# Recognition of a Wbl-type protein by an antibody Fv

The starting design was an antibody Fv set against the 4Fe-4S Wbl-type domain-containing protein of Aquamicrobium defluvii. All structures were generated by a model, and every effect on binding was computed from them rather than measured.

Target sequence: MFPVRRWPLTDLVWRQFETFDLVMELARVDMACAARMDGGKAMAEARRTCLHCQVRERCRSLLARGAHPGEVMAICPNAHFFAQCARMKDHGSAAPDGPR

Starting heavy and light chains: VH: EVKLHQSGAELVNPGASVKISCKAPGYDITDFRTEWVKQRPGHGLEWIGEIYLGFGTINYNEKFKDKATFTADTSSNTAYMQLSSLTSDDSAVYYCAKDDFVYWGQGTTVTVSS VL: DIELTQSPSSMYASLGERVTITCKASQDIMVYLNWFQQKPGKSPKTLIYHADQLADGVPSRFSGSGSGQDYSLIISSLEFEDMGIYYCLQNFNVPFTFGGGTKLELK

Here is the predicted structure of the unmutated complex.
Amino acid sequence: MFPVRRWPLTDLVWRQFETFDLVMELARVDMACAARMDGGKAMAEARRTCLHCQVRERCRSLLARGAHPGEVMAICPNAHFFAQCARMKDHGSAAPDGPR
Amino acid sequence: EVKLHQSGAELVNPGASVKISCKAPGYDITDFRTEWVKQRPGHGLEWIGEIYLGFGTINYNEKFKDKATFTADTSSNTAYMQLSSLTSDDSAVYYCAKDDFVYWGQGTTVTVSS
Amino acid sequence: DIELTQSPSSMYASLGERVTITCKASQDIMVYLNWFQQKPGKSPKTLIYHADQLADGVPSRFSGSGSGQDYSLIISSLEFEDMGIYYCLQNFNVPFTFGGGTKLELK
Repeated sequence: MFPVRRWPLTDLVWRQFETFDLVMELARVDMACAARMDGGKAMAEARRTCLHCQVRERCRSLLARGAHPGEVMAICPNAHFFAQCARMKDHGSAAPDGPR
Repeated sequence: EVKLHQSGAELVNPGASVKISCKAPGYDITDFRTEWVKQRPGHGLEWIGEIYLGFGTINYNEKFKDKATFTADTSSNTAYMQLSSLTSDDSAVYYCAKDDFVYWGQGTTVTVSS
Repeated sequence: DIELTQSPSSMYASLGERVTITCKASQDIMVYLNWFQQKPGKSPKTLIYHADQLADGVPSRFSGSGSGQDYSLIISSLEFEDMGIYYCLQNFNVPFTFGGGTKLELK
């Protein structure tokens, strides 16, 4: 899932936003869980961490080569955050009628 | 329907090599990852490895790194797996697969004469 | 390597019966689990990918569930054509690994 609302003027920032979204999709994160954690502060912090990531070129290289999720999670500073939201879906139960 | 087409059955002598081909008509092999799988009675299914043709990325299962070699030819749009130094343990059905194992080839039976 | 343990290894079931096959991974695989069916002499046919996504052309009586380390394949009402061997596969990390299979036979 890519943010495709406009042509980016600042390639680095847009590339890192795209990178974060690709990694989150790869980690199969429950978006509702991630968005609610700490009132949204956890997600904002995770995006800032990704913007300043010291391995962003390695991460993008892995993604560009179609690396598997375990390879990406091994280097991602947000791996623990993503895992928490995947695990939390057992407790937060999708709303009785919520999409999975 | 997506169909992967593999080369035909092989009957070979011990010590020889065999090269199995895999094609997905209508799809560019640089756009997808090709997976290779071995199946023997009593040993289940074993992942041999994969090749991602767009970047030349290759991952071998350690068990097969001295047995299997992956190549591809973009001009013929074909992926290949070569098995070397064949023994009776290499007698099996070999599959290719694509799109994270959603689509499978018909299989190639390799029989190594004893 | 990530081990997948399928249960049961074989079973008998009657037409119309609800069938459940389980697959347990040795670590969290983040729903990167496929289910496929193989009939004698045939190539595998993928039923479910990403734990719960029904593959194109697969009957809706098939469904998948699970997360983390624990996954299930469910056939809501068994039909004669469902006889065969069922396998799980993880594609979370290399080397990719398969479950030992579950042979489903008509009672």

Numbering runs sequentially along each chain; binder residues are marked heavy or light.

The Fv sat around target His68, which touched heavy Arg33, heavy Glu50 and light Phe96. Heavy Glu50 hydrogen-bonded to it, and heavy Arg33 to the backbone of target Gly66. Light Phe92 lay against target Pro69 and Gly70, while light CDR1 covered target Leu26 to Arg28. This design was the first baseline.

## 1. Heavy Arg33 to Thr, light Val31 to Gln

With heavy Arg33 swapped to Thr and light Val31 to Gln, the design ranked far worse. No reliable pose emerged. The arginine had reached target Gly66 and His68, probably too far for threonine, but the valine's packing on target Arg28 was also at stake.

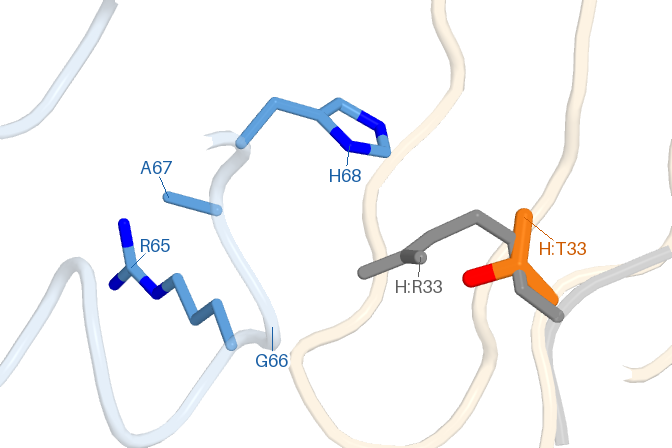
Heavy Arg33 to Thr, overlaid on the earlier pose near target Gly66 and His68, with the old side chain gray, the new orange and target residues blue. Here and below, any dashes link polar atoms that lie close in one sampled model; the description keeps to bonds found in a majority of the models.

## 2. Light Val94 to Pro

Swapping light Val94 to Pro strengthened the modelled interaction. Valine had only grazed target His68, whereas proline rested against target Glu71. The pose shifted, bringing heavy Thr57 onto target Arg65. Proline restricts the backbone and may have held light CDR3 in a suitable shape. This became the baseline.

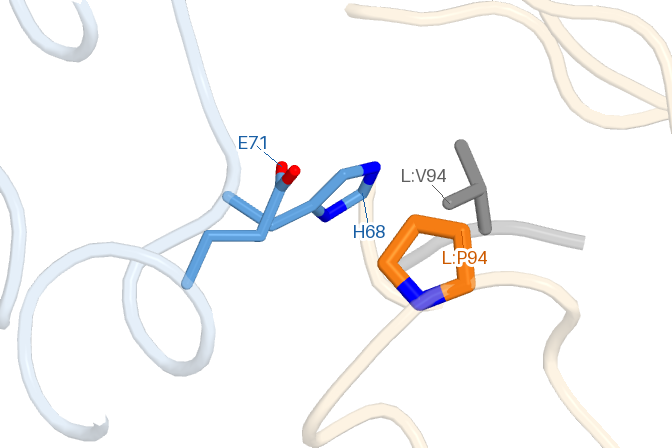
Light Val94 to Pro, with target His68 and Glu71.

## 3. Heavy Asp99 to Gln, light Phe92 to Met

Heavy Asp99 to Gln, paired with light Phe92 to Met, came out behind in the prediction. In a shifted pose, methionine kept the packing on target Gly70 and added a backbone hydrogen bond with target Glu71. Glutamine brushed target His91, where aspartate had made no lasting contact. These contacts did not explain the decline, and both swaps were dropped.

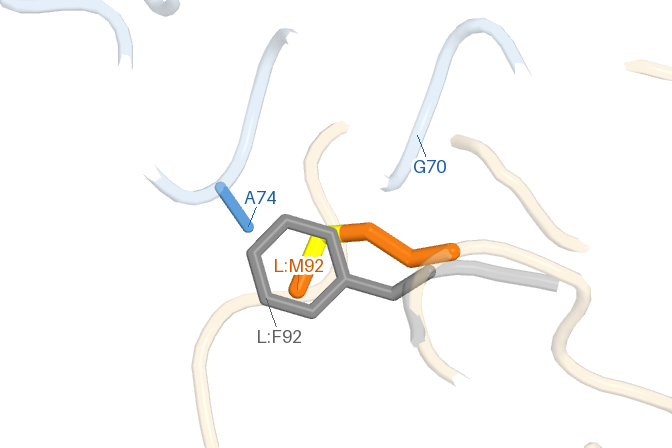
Light Phe92 to Met, with target Gly70 and Ala74.

## 4. Heavy Gly54 to Ser, light Tyr32 to Phe

When heavy Gly54 was swapped to Ser and light Tyr32 to Phe, predicted affinity rose sharply. The tyrosine had by then packed only on target Pro69; phenylalanine also reached Ala27 and Arg28. As the pose moved, light Val31 met target Ala86.

Removing the hydroxyl plausibly let the ring settle against nonpolar surface without burying a polar group. Neither residue at heavy 54 made steady contact, although an indirect contribution remained possible. Both swaps entered the baseline.

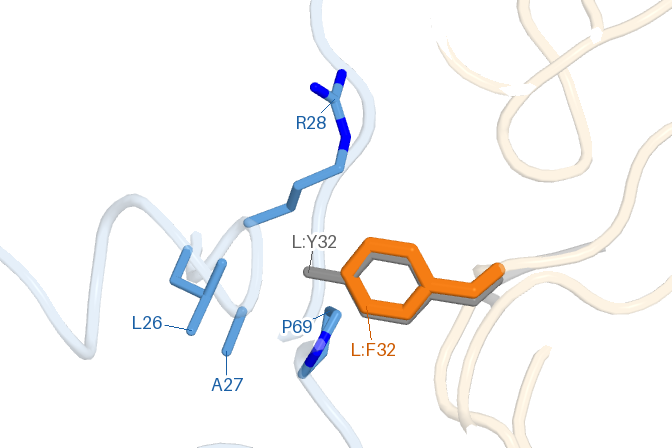
Light Tyr32 to Phe near target Ala27, Arg28 and Pro69, with the old binder overlaid on the new pose.

## 5. Heavy Phe55 to Lys, heavy Asp100 to Pro

Together, heavy Phe55 to Lys and heavy Asp100 to Pro were expected to enhance affinity. Lysine retained the ring's contacts with target Arg65 and Gly66 but gave up Ala64. Heavy 100 had no steady target contact before or after. The gain was therefore not evident from the contacts, though proline may have stiffened heavy CDR3. The pair was carried forward.

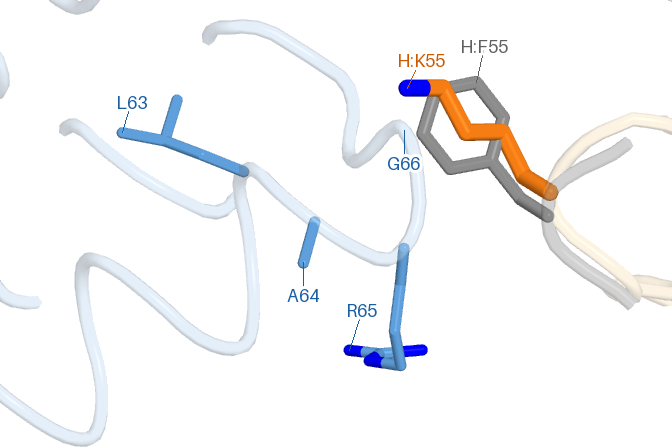
Heavy Phe55 to Lys beside target Ala64, Arg65 and Gly66, with the old binder overlaid on the new pose.

## 6. Heavy Lys55 to Val

Heavy Lys55 to Val left predicted affinity essentially unchanged. Valine still lay against target Arg65 but no longer reached Gly66, suggesting that neither lysine's length nor its charge was essential. The baseline kept lysine.

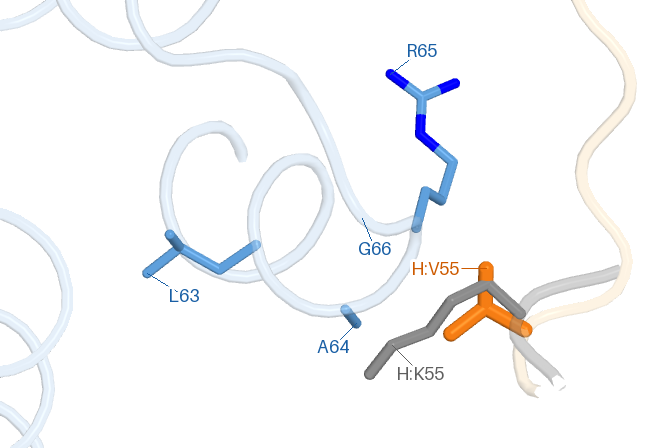
Heavy Lys55 to Val, with target Arg65 and Gly66.

## 7. Heavy Lys55 to Glu, light Asp28 to Tyr

The design combining heavy Lys55 to Glu with light Asp28 to Tyr ranked worse. Glutamate packed on target Arg65 without forming a salt bridge. It lost Gly66, but so had valine without penalty. Tyrosine gave up the aspartate's faint contact with target Ala83. Neither change clearly accounted for the result.

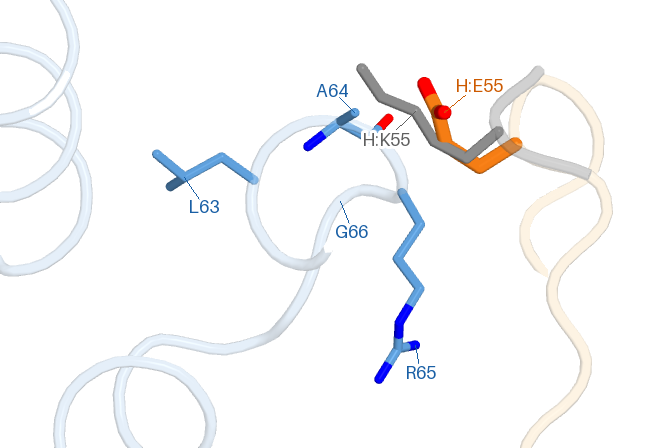
Heavy Lys55 to Glu, with target Arg65 and Gly66.

## 8. Heavy Glu50 to Arg, light Phe92 to Tyr

Swapping heavy Glu50 to Arg and light Phe92 to Tyr made the modelled interaction much weaker. The complex could not be placed with confidence. Glutamate had hydrogen-bonded to target His68, and arginine would put a bulkier, positive group there, close to heavy Arg33. Tyrosine would add a hydroxyl to a ring that lay on target Pro69, Gly70 and Met73. Either could have been disruptive.

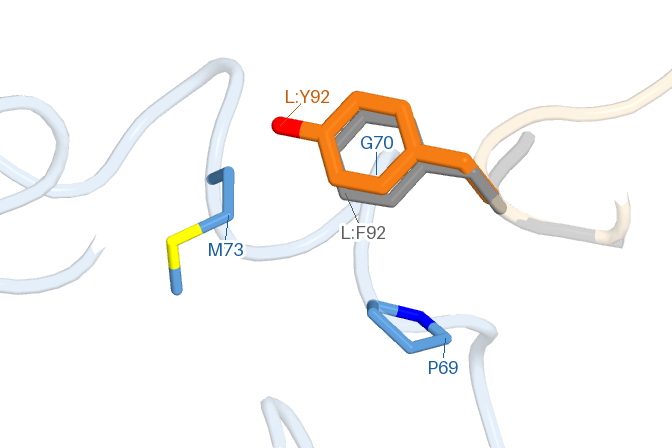
Light Phe92 to Tyr, overlaid on the earlier pose beside target Pro69, Gly70 and Met73.

## 9. Light Met30 to Phe, light Phe32 to Leu

Predicted affinity fell steeply with light Met30 to Phe and light Phe32 to Leu. The new phenylalanine touched the same nonpolar patch as methionine: target Ala27, Met73, Phe82, Ala83 and Ala86. Leucine held target Arg28 and Pro69 but lost Ala27. The pose shifted, and light Asp52 stopped packing on target Lys89. A rigid ring may have fitted the patch less well than a flexible chain, though leucine could also have been responsible.

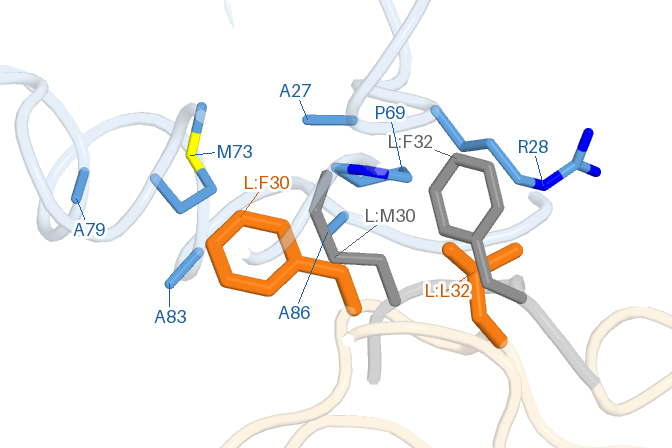
Light Met30 to Phe and Phe32 to Leu, with target Ala27, Arg28, Pro69, Met73, Ala83 and Ala86.

## 10. Light Met30 to Gly, light Val31 to Asn

Light Met30 to Gly with light Val31 to Asn came out about level in the prediction. Glycine gave up nearly all the methionine's packing. In a shifted pose, asparagine exchanged valine's contacts with target Arg28 and Ala86 for a hydrogen bond to the Ala86 backbone, which perhaps compensated. The baseline stood.

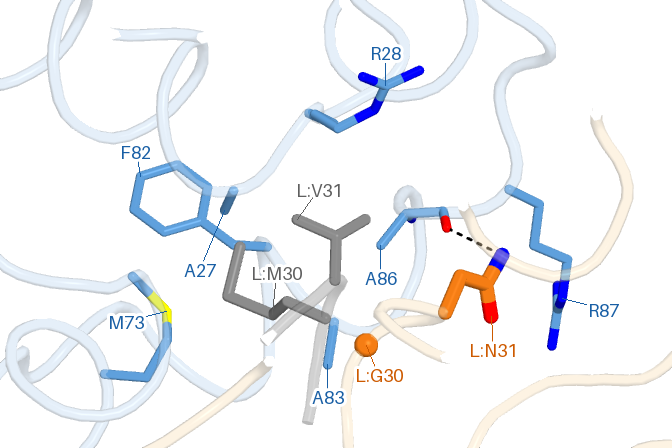
Light Met30 to Gly and Val31 to Asn, with target Arg28, Met73, Phe82 and Ala86.

## 11. Heavy Arg33 to Tyr, light Phe92 to Leu

Heavy Arg33 to Tyr and light Phe92 to Leu were together expected to reduce affinity greatly. No dependable pose was found. The arginine had hydrogen-bonded to both target His68 and the Gly66 backbone, an arrangement tyrosine was unlikely to reproduce. Leucine also removed the flat ring lying over target Pro69, Gly70 and Met73, so the cause remained ambiguous.

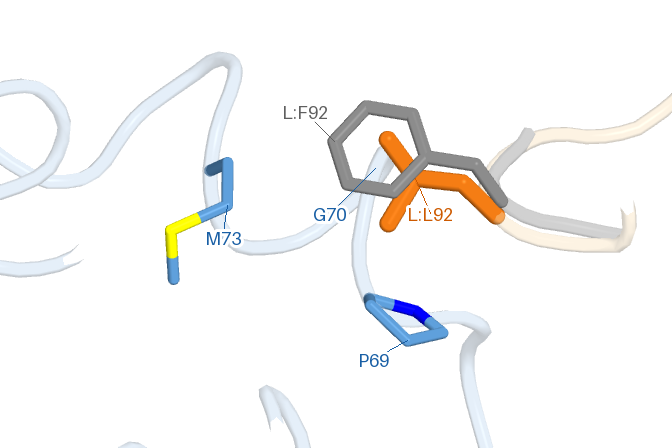
Light Phe92 to Leu, overlaid on the earlier pose beside target Pro69, Gly70 and Met73.

## 12. Light Asn93 to Arg

After light Asn93 was swapped to Arg, the design ranked much as before. Arginine kept the contact with target Gly70 but lost the hydrogen bond to the Glu71 backbone, which thus appeared dispensable. Asparagine stayed in the baseline.

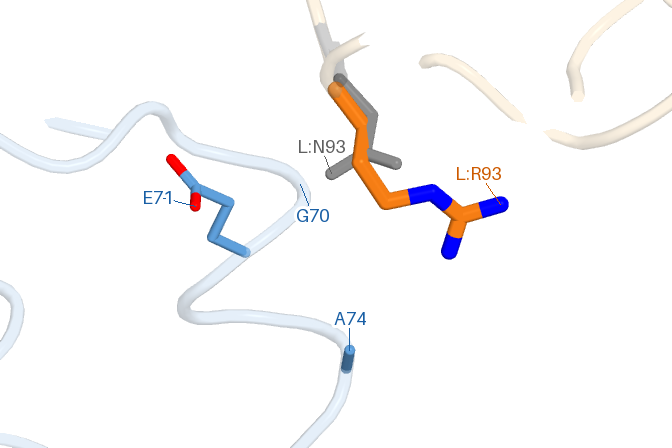
Light Asn93 to Arg, with target Gly70 and Glu71.

## 13. Heavy Tyr52 to Ser, light Asp52 to Gly

Swapping heavy Tyr52 to Ser and light Asp52 to Gly hardly altered the modelled interaction. Serine lost the packing on target Gly66. Glycine merely skimmed target Met88 and Lys89, abandoning a salt bridge with Lys89 and a hydrogen bond to its backbone. Exposed ion pairs often yield little because water competes for both partners, which may have applied here. Neither swap was kept.

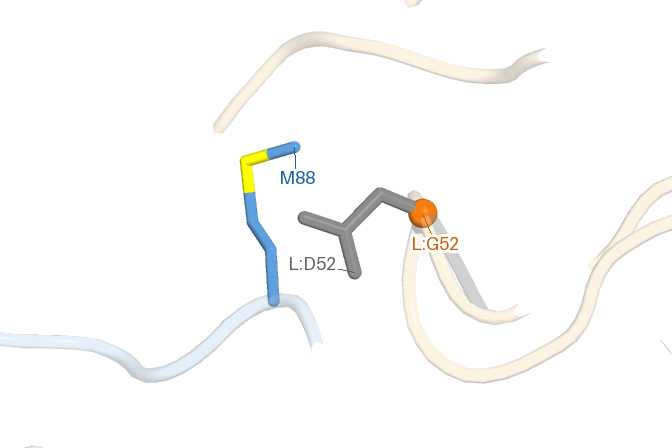
Light Asp52 to Gly near target Met88, with the old binder overlaid on the new pose.

## 14. Light Phe32 to Asn, light His50 to Arg

With light Phe32 to Asn and light His50 to Arg, predicted affinity held roughly steady. Asparagine kept only a trace of contact with target Pro69, and light Met30, Val31 and Asp52 each lost some packing. Arginine reached target Pro96 and, like histidine, lay against target Arg28, now bringing like charges together. The contacts did not explain why so little changed. The baseline remained.

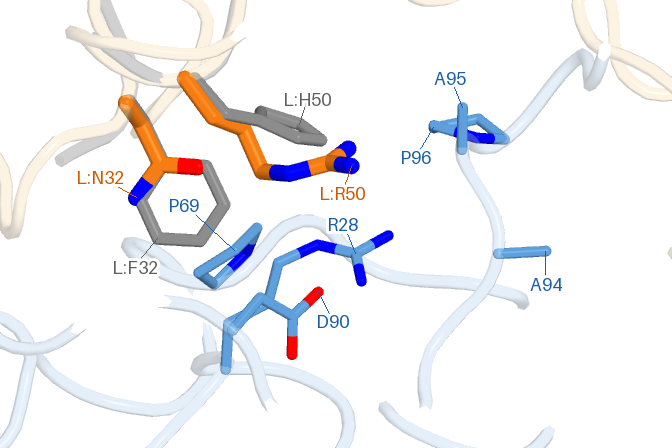
Light His50 to Arg and Phe32 to Asn near target Arg28, Pro69 and Pro96, with the old binder overlaid on the new pose.

## 15. Light Met30 to Ile, light Pro94 to Ala

The modelled interaction weakened with light Met30 to Ile and light Pro94 to Ala. Isoleucine retained only target Met73, and alanine lost proline's contacts with target His68 and Glu71. Heavy Arg33 and light Asn93 lost their hydrogen bonds to those two residues, respectively, and light Val31 left target Ala86. Proline's earlier benefit suggested that its removal mattered, although isoleucine may have contributed.

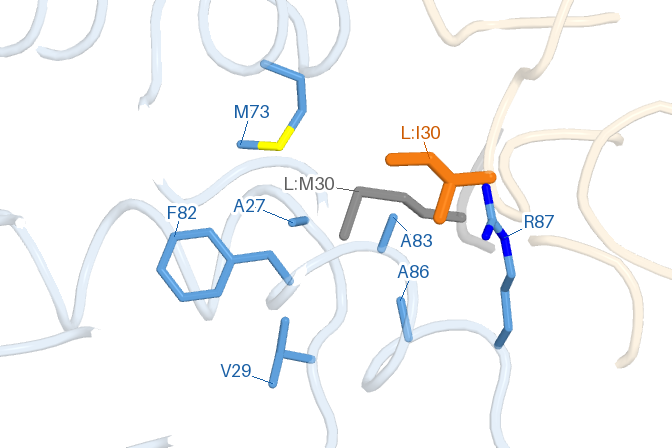
Light Met30 to Ile, with target Ala27, Met73, Phe82, Ala83 and Ala86.

## What the target wants from a binder

Design 5 was the best overall, ranking far better than the start, with a confidently predicted interface. It carried heavy Ser54, Lys55 and Pro100 with light Phe32 and Pro94.

Final sequences: VH: EVKLHQSGAELVNPGASVKISCKAPGYDITDFRTEWVKQRPGHGLEWIGEIYLSKGTINYNEKFKDKATFTADTSSNTAYMQLSSLTSDDSAVYYCAKDPFVYWGQGTTVTVSS VL: DIELTQSPSSMYASLGERVTITCKASQDIMVFLNWFQQKPGKSPKTLIYHADQLADGVPSRFSGSGSGQDYSLIISSLEFEDMGIYYCLQNFNPPFTFGGGTKLELK

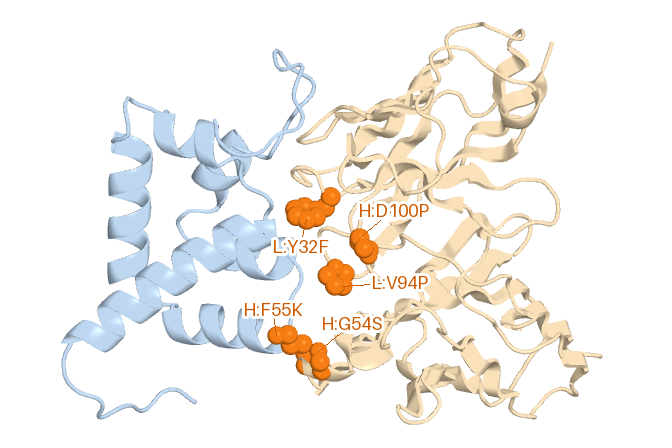
The final complex, with the target pale blue, the binder pale orange and side chains that differ from the start as orange spheres.

The predictions favored hydrogen-bonding partners around target Gly66 and His68, supplied by heavy Arg33 and Glu50, with nonpolar rings alongside. Light Phe92 covered target Pro69, Gly70 and Met73, and light Pro94, the only gain from a lone swap, met His68 and Glu71. Phenylalanine at light 32 suited target Ala27, Arg28 and Pro69, while flexible light Met30 fitted the patch around Phe82, although each could be replaced in a particular pairing.

Heavy 52 and 55 and light 52 and 93 appeared more tolerant. The predictions argued against replacing heavy Arg33, heavy Glu50 or light Phe92, and against combining an aromatic ring at light 30 with leucine at light 32. All those setbacks came from paired swaps, so the cost of each residue alone remained uncertain.